Nanobody variants against a Bacteroidota 4'-phosphopantetheinyl transferase

An arginine projects from a helix of this Bacteroidota 4'-phosphopantetheinyl transferase and meets the CDR3 loop of a 119-residue nanobody. CDR1 lies against a largely aromatic patch, and CDR2 against a histidine and a phenylalanine. Every structure and binding outcome here comes from computation, not experiment.

Target: MIQNTKREVFFRTLEILIKDFNCRDEYDDLGVKFYKIELSNFQKLAPSLMPFLSHSESNRANRFHFVKDKNTFVICRTVLKFLLAEQTGLDIHNIFIESDSNKKPFLPSHPSVHFNISHATDYAIIAIAKSPVGVDIEYVNKEFNFEDILPTVFNKSEIDEVNTSGGHVTFYKLWTRKEAIVKAIGVGIDDNISEIISLDGCQNIPSEFLGPIKQLQVFSFKLNEDYFGAVAISETSKCPDKLLFYQIPNTFLFSKEA

Starting binder: EVKLVESGGGLVQPGGSLRLSCAASGFLVGFYIMGWYRQTPGKQRDLVADIYSDGDIYYGDSVKGRFTISRDNTKNTVYLQMNSLKPEDTAVYYCARDDLYSDEDSAYWGQGTQVTVSS

Co-folded model of the target and the binder:
């Protein structure tokens, strides 16, 4: 039993391919669909989206004190609910998103439909999958002073990598990998996030962090010059040439009002 | 595990000052909206102050000008400097990681620290 219960997780960087939302007809070989939202395209529409939110979601929206931030939440939740409605065949008003004990959102009516979302500044990414999935994106803030906080979240080999290559880019690459793993797992990680080594290649991660997940692959990507992200995809050993993301069109929400 | 530990509360006379600290683990405070909330018995938690990942700050109307939120990314800690304290500031103060940039449906909360302003 002891100790030597570690599982291999493979980390690599892939390029993305942005595809037209209307050309979506199939899962890729990974069993996952990725969606990209350019949030600025929906800011003016956001107030009209409030009726799609549940009472608790509306209360959360009203906690934001800046309009742009409120609109971002409303846009992201509404797009997610429409995508889940499409995936399940339910009317959007019957999509009830709940949180588990680790605050990960899930769809109780369809527990085999897994999803995760992340947003940063101008963009959001939604993943919908047949198995647990995590996604994280970050705006690369080149003025962020990270050198003194590295020991809080990274082990020595990761700190060395940040210091010898890439600087900010390497920092955000490694950080988003850790966040994507945490989101895919959906269970609490103890204060030992530095024990999840997120360097390129095959890394051994203690089985207790992965829980019931038997296989996990983590792909870093660059959304554009200013955004880095990672996805963690469970239950696959396949490595595609590129990650396929579907752009949510500006008109996505116009025709949904009934 | 996301964990938030508040400290610095206590008993102080009106007009006095206190500095609250919130030590965070399991995440980086600079990447999230961090906030201070307060609660008196029988009432909902009220927002005192938020500090955003880009450095923007919001204060509740009743504390604006008297309280200052700040963070120290080196110590992964958020602070609330409370000056000119009034009896109305008596409450349990909670540190929170607000979920504005996250896919989570609820904030993470600390255990709270009591602030009492009385003579």
């Amino acid at each position: 039993m002891i100790q030597n219960t570690k599982r291999e997780v493979f980390f690599r960087t892939l390029e993305i391919l942005i595809k037209d939302f209307n050309c979506r007809d199939e899962y890729d070989d990974l069993g996952v669909k990725f969606y990209k939202i350019e949030l600025s395209n929906f800011q003016k529409l956001a107030p009209s989206l409030m009726p799609f939110l549940s009472h608790s979601e509306s209360n959360r929206a009203n906690r934001f004190h800046f309009v742009k931030d409120k609109n971002t939440f409303v846009i992201c939740r509404t797009v997610l609910k429409f995508l889940l409605a499409e995936q399940t065949g339910l009317d959007i008003h019957n999509i009830f998103i709940e949180s588990d004990s680790n605050k990960k959102p899930f769809l109780p009516s369809h527990p085999s439909v897994h999803f995760n979302i992340s947003h940063a500044t101008d963009y959001a990414i939604i993943a919908i999958a047949k198995s647990p999935v995590g996604v994280d994106i970050e705006y690369v803030n080149k003025e962020f002073n990270f050198e003194d906080i590295l020991p809080t979240v990274f082990n020595k080999s990761e700190i060395d990598e940040v210091n010898t290559s890439g600087g900010h880019v390497t920092f955000y690459k490694l950080w988003t990998r850790k966040e994507a793993i945490v989101k895919a797992i959906g269970v609490g990680i103890d204060d030992n996030i530095s024990e999840i080594i997120s360097l390129d290649g095959c890394q051994n991660i203690p089985s207790e962090f992965l829980g019931p997940i038997k296989q996990l692959q983590v792909f870093s990507f660059k959304l554009n010059e200013d955004y880095f992200g990672a996805v963690a995809i469970s239950e696959t050993s396949k490595c595609p040439d590129k990650l396929l993301f579907y752009q949510i069109p500006n008109t996505f929400l116009f025709s949904k009002e009934a | 595990e996301v964990k938030l530990v508040e400290s610095g509360g206590g008993l102080v006379q009106p007009g006095g000052s206190l500095r609250l600290s919130c030590a965070a683990s399991g995440f980086l405070v600079g990447f999230y909206i961090m906030g201070w909330y307060r609660q008196t018995p029988g009432k909902q938690r009220d927002l005192v102050a938020d500090i955003y990942s880009d450095g923007d700050i919001y204060y509740g109307d009743s504390v604006k000008g008297r309280f200052t939120i700040s963070r120290d990314n080196t110590k992964n800690t958020v602070y609330l400097q409370m000056n000119s304290l009034k009896p109305e500031d008596t409450a349990v103060y909670y540190c929170a990681r607000d979920d504005l940039y996250s896919d989570e449906d609820s904030a993470y909360w600390g255990q709270g620290t009591q602030v009492t302003v009385s003579s």

Numbering is sequential along each chain, not an antibody scheme. Each round alters the best design so far, the parent. Substituted residues are the binder's, and their contact partners are the target's.

Round 1 makes Leu28→Met in CDR1 and Tyr101→Ser in CDR3. Leu28 rests on target Ile149, Val153, Phe171 and Trp175, and Tyr101 on His119. After both substitutions, the binder is predicted to bind about as before, and the parent stays. Met28 trades Val153 for Phe144, while Ser101 only grazes Arg60, suggesting that the tyrosine adds little here.

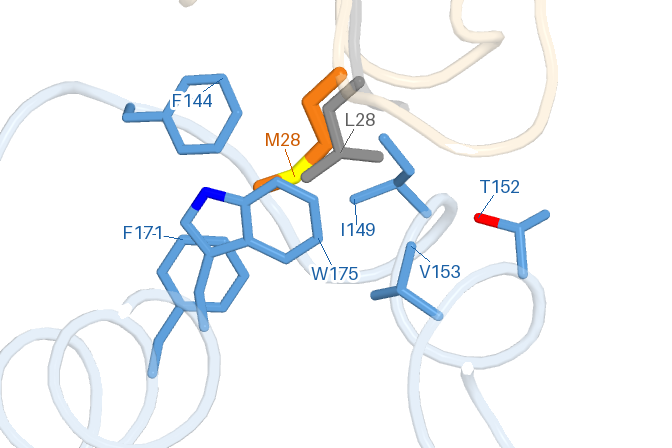
Leu28→Met, old side chain gray and new orange, with target residues including Phe144, Ile149 and Trp175 in blue. Dashes in these pictures mark polar contacts in a single prediction; only those that persist from model to model count as bonds in the text.

Round 2 makes Asp103→Gly, removing a CDR3 side chain that lies against target Ile117. The variant is a stronger predicted binder and becomes the parent. Gly103 makes little contact, but binder Asp98 gains a salt bridge to Arg60, Leu100 reaches Thr72, and the Tyr101 backbone bonds to Arg77. Glycine's flexibility may let this version of the loop settle better.

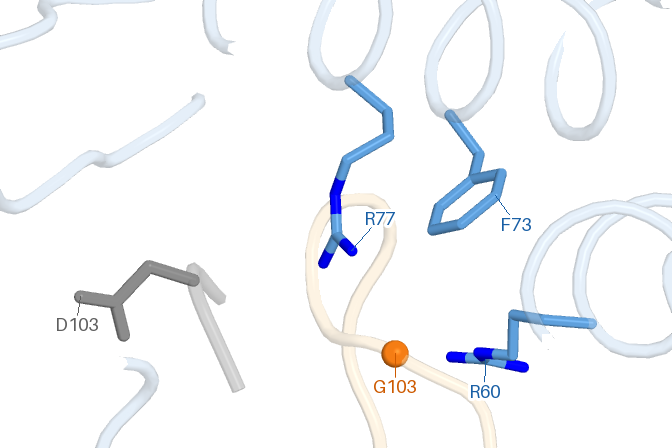
Asp103→Gly near target Arg60, Phe73 and Arg77, with the old binder laid onto the new pose.

Round 3 pairs Leu28→Met, on the Trp175 patch, with Gly103→Trp, where glycine skims Arg60, Phe73 and Arg77. Compared with the parent, the pair is predicted to reduce affinity. Trp103 meets Ile97, but hydrogen bonds to target Lys183 and Ser99 disappear. Since Met28 appears tolerated in round 1, tryptophan's bulk is the likelier cause.

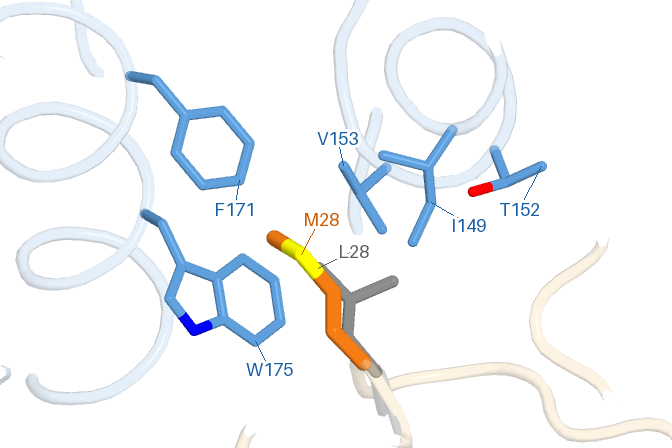
Leu28→Met beside target Ile149, Phe171 and Trp175.

Round 4 makes Phe31→Met, Asp99→Leu and Ser106→Tyr. Phe31 sits among target Glu138, Phe144, Phe171, Tyr172 and Trp175, the Asp99 backbone bonds to Arg60, and Ser106 bonds to Ser99. Afterwards, the modelled binder holds more loosely. Met31 keeps the same neighbours, but both hydrogen bonds go and the pose shifts. No single substitution can be blamed.

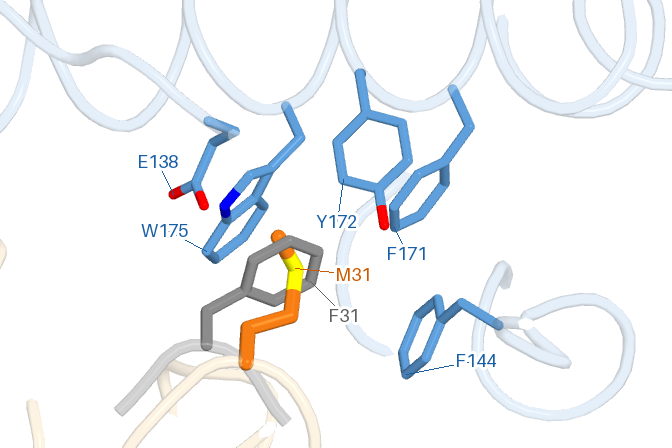
Phe31→Met among target Phe144, Tyr172 and Trp175.

Round 5 makes Tyr52→Phe and Tyr58→Trp in CDR2, plus Asp98→Glu. The tyrosines hydrogen-bond to target Asp69 and His65 respectively, and Asp98 pairs with Arg60. This variant is a far weaker predicted binder. It cannot be placed reliably, so contacts cannot show which of these conservative changes matters.

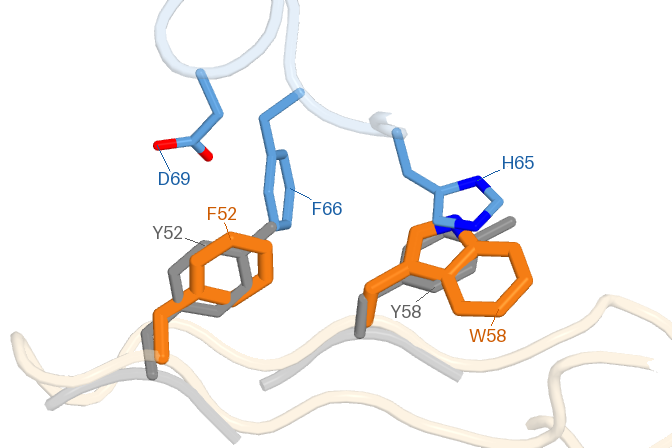
Tyr52→Phe and Tyr58→Trp near target His65, Phe66 and Asp69.

Round 6 makes Tyr58→Asp alone, replacing a ring that leans on target His65 and Phe66. The substitution is predicted to reduce affinity sharply. No dependable pose emerges, but an added negative charge may be unwelcome on a surface that includes target Asp69.

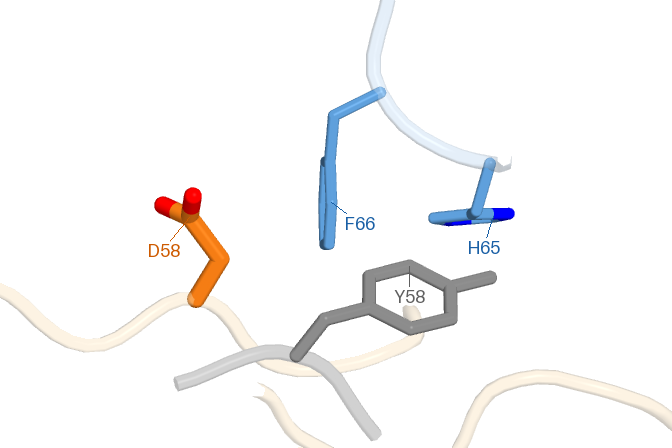
Tyr58→Asp beside target His65 and Phe66.

Round 7 makes Leu28→Ser, Tyr58→Pro and Ser106→Asp, at residues touching the Trp175 patch, His65 and Ser99 respectively. After these, the binder is expected to bind far more loosely. Its pose is uncertain, leaving lost hydrophobic packing and a distorted CDR2 as possible explanations only.

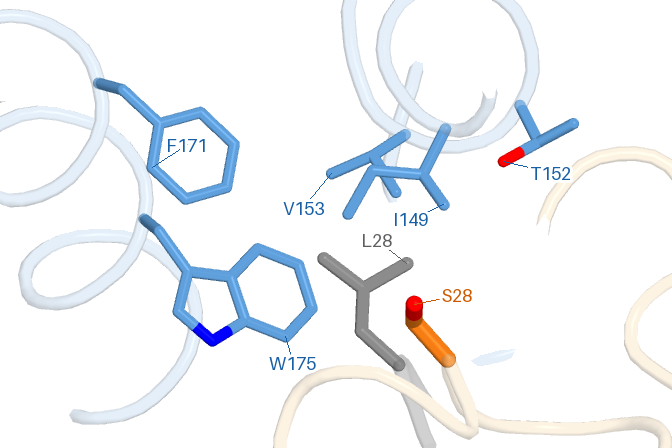
Leu28→Ser beside target Ile149, Val153 and Trp175.

Round 8 makes Asp56→Arg and Tyr101→Leu. Asp56 in CDR2 has no lasting partner, while Tyr101 lies on target Ile117, Ser118 and His119 and bonds to Lys183. The variant is a far stronger predicted binder, and both substitutions carry forward. Arg56 rests on Phe66 and forms a salt bridge with Asp69. Leu101 gives up Lys183 but keeps the packing and a backbone bond to Arg77, and adds Cys76. Charge pairing and a snugger aliphatic fit may both contribute.

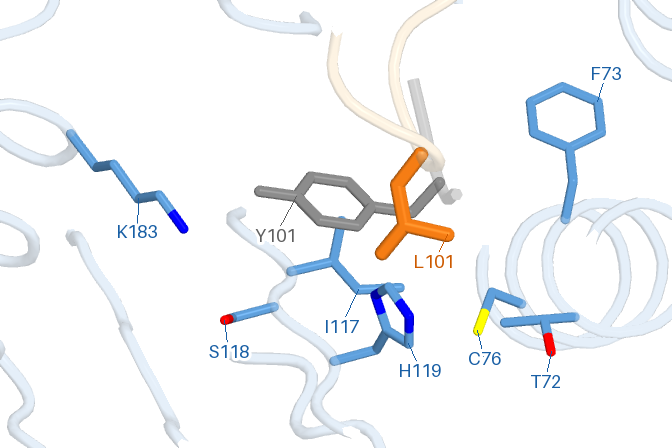
Tyr101→Leu among target Cys76, Ile117, His119 and Lys183.

Round 9 makes Ser102→Leu, Gly103→Pro and Glu104→Asp. Ser102 and Glu104 hydrogen-bond to target Arg60, which Gly103 brushes. Together they are predicted to roughly preserve affinity, and the parent stays. Leu102 adds Pro105, and Asp104 forms salt bridges with Arg60 and Arg63. The contacts do not explain the lack of gain.

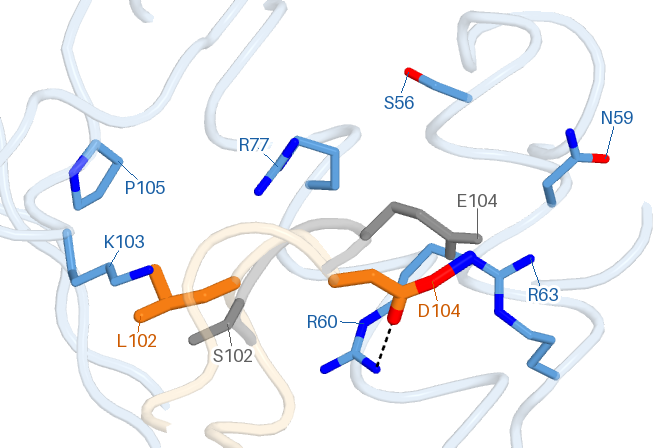
Glu104→Asp and Ser102→Leu near target Arg60, Arg63 and Pro105.

Round 10 makes Leu28→Val, shortening the side chain on target Ile149, Val153, Phe171 and Trp175. With valine, the binder is computed to bind more loosely. Val28 picks up Phe144 but loses Val153 and Phe171, and binder Phe31 leaves Glu138. The patch seems to need leucine's reach.

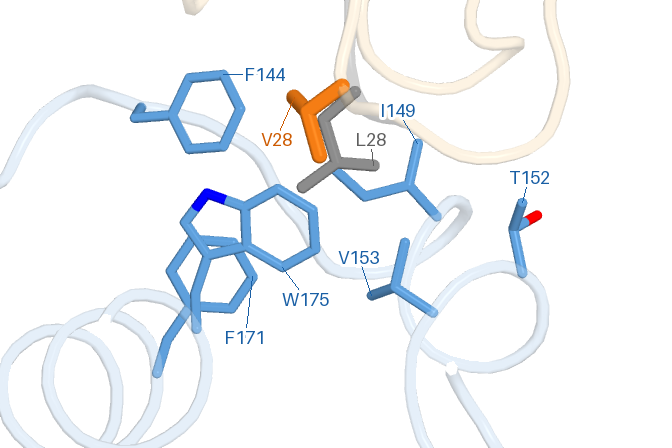
Leu28→Val among target Phe144, Val153 and Phe171.

Round 11 makes Leu101→Phe, Ser102→Leu and Glu104→Pro. Leu101 nestles by target Cys76 and Ile117, and the other two bond to Arg60. The result is a weaker predicted binder than the parent. Phe101 keeps the packing but loses its backbone bond to Arg77, which Leu102 takes over, and neither 102 nor 104 now bonds to Arg60. The ring or the rigid proline may displace the loop.

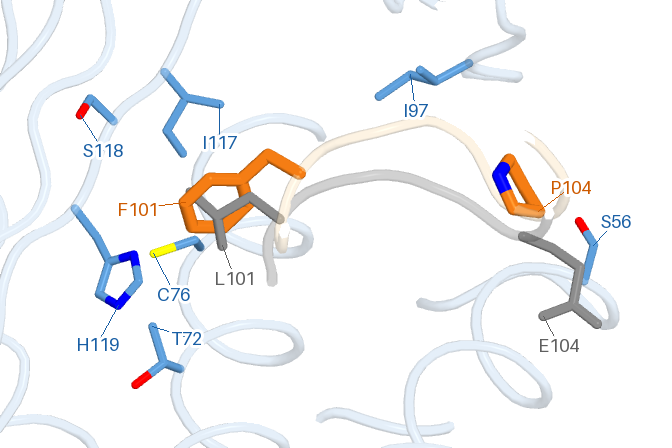
Leu101→Phe and Glu104→Pro near target Ser56, Cys76 and Ile117.

Round 12 makes Gly26→His, Gly103→Asp and Ala107→Ile, at small residues that only brush target Ile193, Arg60 and Arg77, and Lys103 respectively. The set is predicted to enhance affinity and becomes the parent. His26 lies against Asp190 and Asp191 and bonds to the Asp190 backbone, Asp103 bonds to Ser99, and the Ile107 backbone bonds to Lys103. These added bonds plausibly help together. The starting aspartate thus returns at 103, though its own contribution is not isolated.

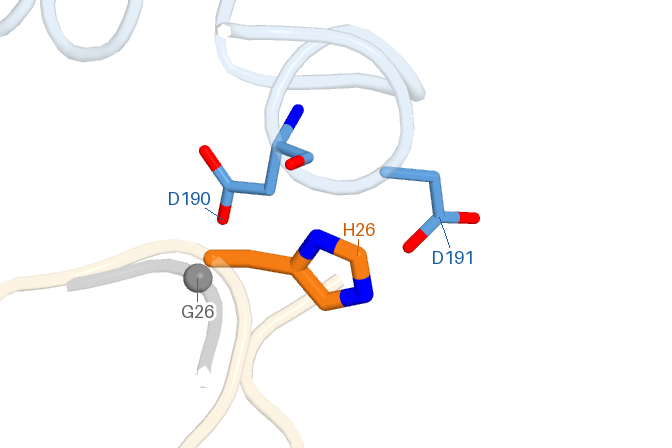
Gly26→His beside target Asp190 and Asp191.

Round 13 makes His26→Arg, Phe31→Tyr and Asp103→Gln, at residues touching Asp190, the aromatic patch and Ser99 respectively. After these, binding is predicted to be looser. Arg26 keeps the backbone bond, and Gln103 switches to Arg77 and Ile97. Tyr31 bonds to Tyr172 but leaves Phe144, Phe171 and Trp175, so its hydroxyl may suit this hydrophobic spot poorly.

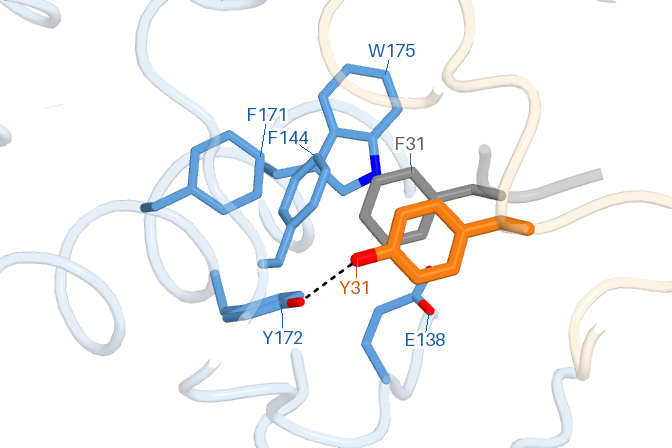
Phe31→Tyr among target Phe144, Tyr172 and Trp175.

Round 14 makes Asp103→Glu, lengthening the side chain bonded to target Ser99. The variant is modelled as an about equally effective binder and is not kept. Glu103 bonds to Ser56 and pairs with Arg77, but nearby target Glu57 may repel it enough to cancel the benefit.

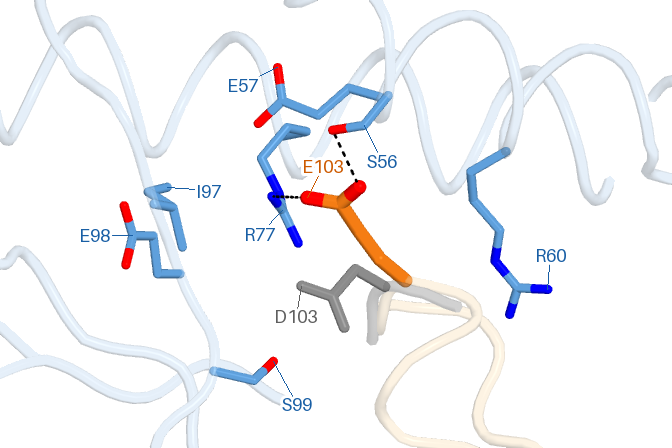
Asp103→Glu near target Ser56, Glu57 and Arg77.

Round 15 makes Ser102→Leu and Ser106→Gly. The Ser102 backbone bonds to target Arg60, and Ser106 to Ser99 and Lys103. The pair is predicted to leave affinity about unchanged, and the parent stays. Leu102 keeps its bond and adds Pro105, perhaps offsetting the bonds Gly106 loses.

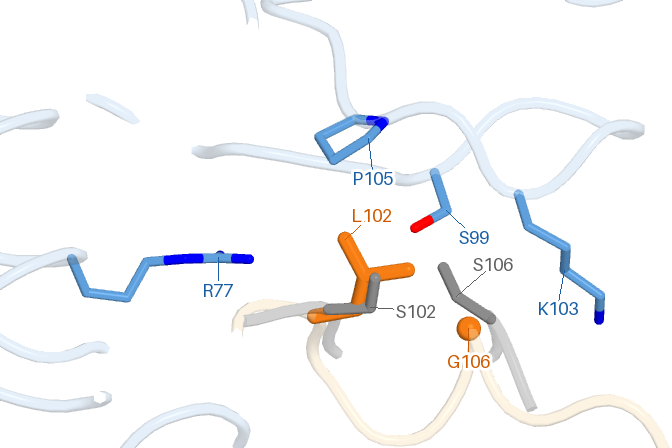
Ser102→Leu and Ser106→Gly near target Ser99, Lys103 and Pro105.

Round 16 makes Tyr58→Asn, where the ring now touches only target His65. After it, the binder is expected to bind much as before, and tyrosine stays. Asn58 bonds to His65 and also reaches Phe66. The ring seems dispensable, which points to charge as the trouble in round 6, although the parents differ.

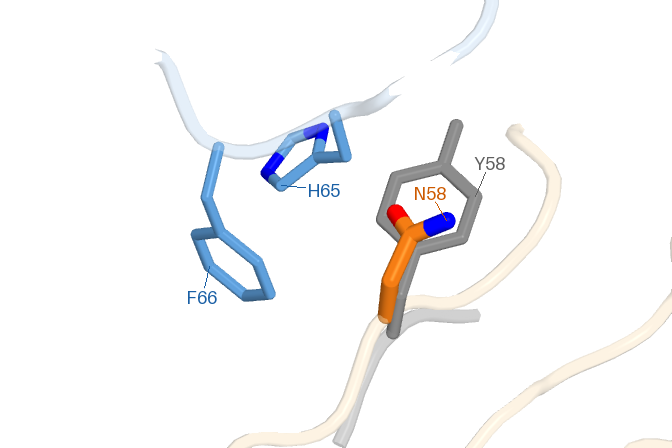
Tyr58→Asn beside target His65 and Phe66.

Round 17 makes Leu28→Tyr, Asp99→Trp and Asp103→Tyr, at residues touching the Trp175 patch, Arg60 and Ser99 respectively. This variant is a far weaker predicted binder. Tyr28 loses Thr152, Val153 and Phe171, Trp99 keeps its backbone bond, and Tyr103 exchanges its hydrogen bond for packing. The rings are probably too bulky in combination.

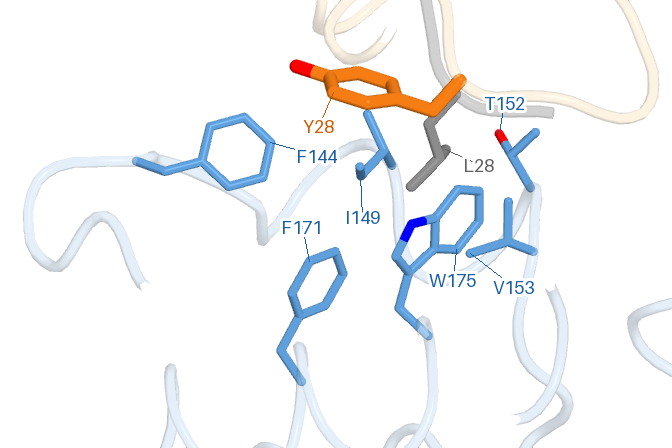
Leu28→Tyr among target Thr152, Val153 and Phe171.

The best design is that of round 12, predicted to bind far better than the start, with a confidently modelled interface. Its net substitutions are Gly26→His, Asp56→Arg, Tyr101→Leu and Ala107→Ile.

Final binder: EVKLVESGGGLVQPGGSLRLSCAASHFLVGFYIMGWYRQTPGKQRDLVADIYSDGRIYYGDSVKGRFTISRDNTKNTVYLQMNSLKPEDTAVYYCARDDLLSDEDSIYWGQGTQVTVSS

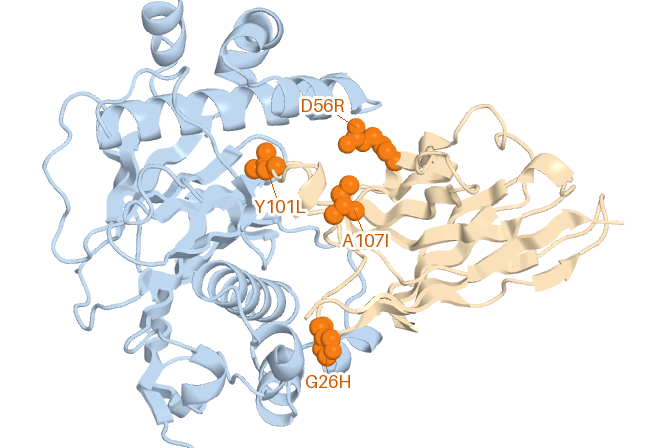
The final complex, target pale blue and binder pale orange, with side chains that differ from the start as orange spheres.

The predictions favor closely fitting hydrophobic side chains: binder Leu28 and Phe31 on the patch around target Phe171 and Trp175, and Leu101 by Cys76 and Ile117. Around these, they favor designs with binder Arg56 facing Asp69, His26 against Asp190, and a CDR3 that pairs Asp98 with Arg60 and makes backbone bonds to Arg60, Arg77 and Lys103. Position 58 accepts tyrosine or asparagine, and 103 accepts glycine or an acid, depending on context.

They disfavor valine at 28 and aspartate at 58. Less certainly, because the evidence comes from combined substitutions, they also disfavor replacing Phe31 and placing large rings at 28 or 103.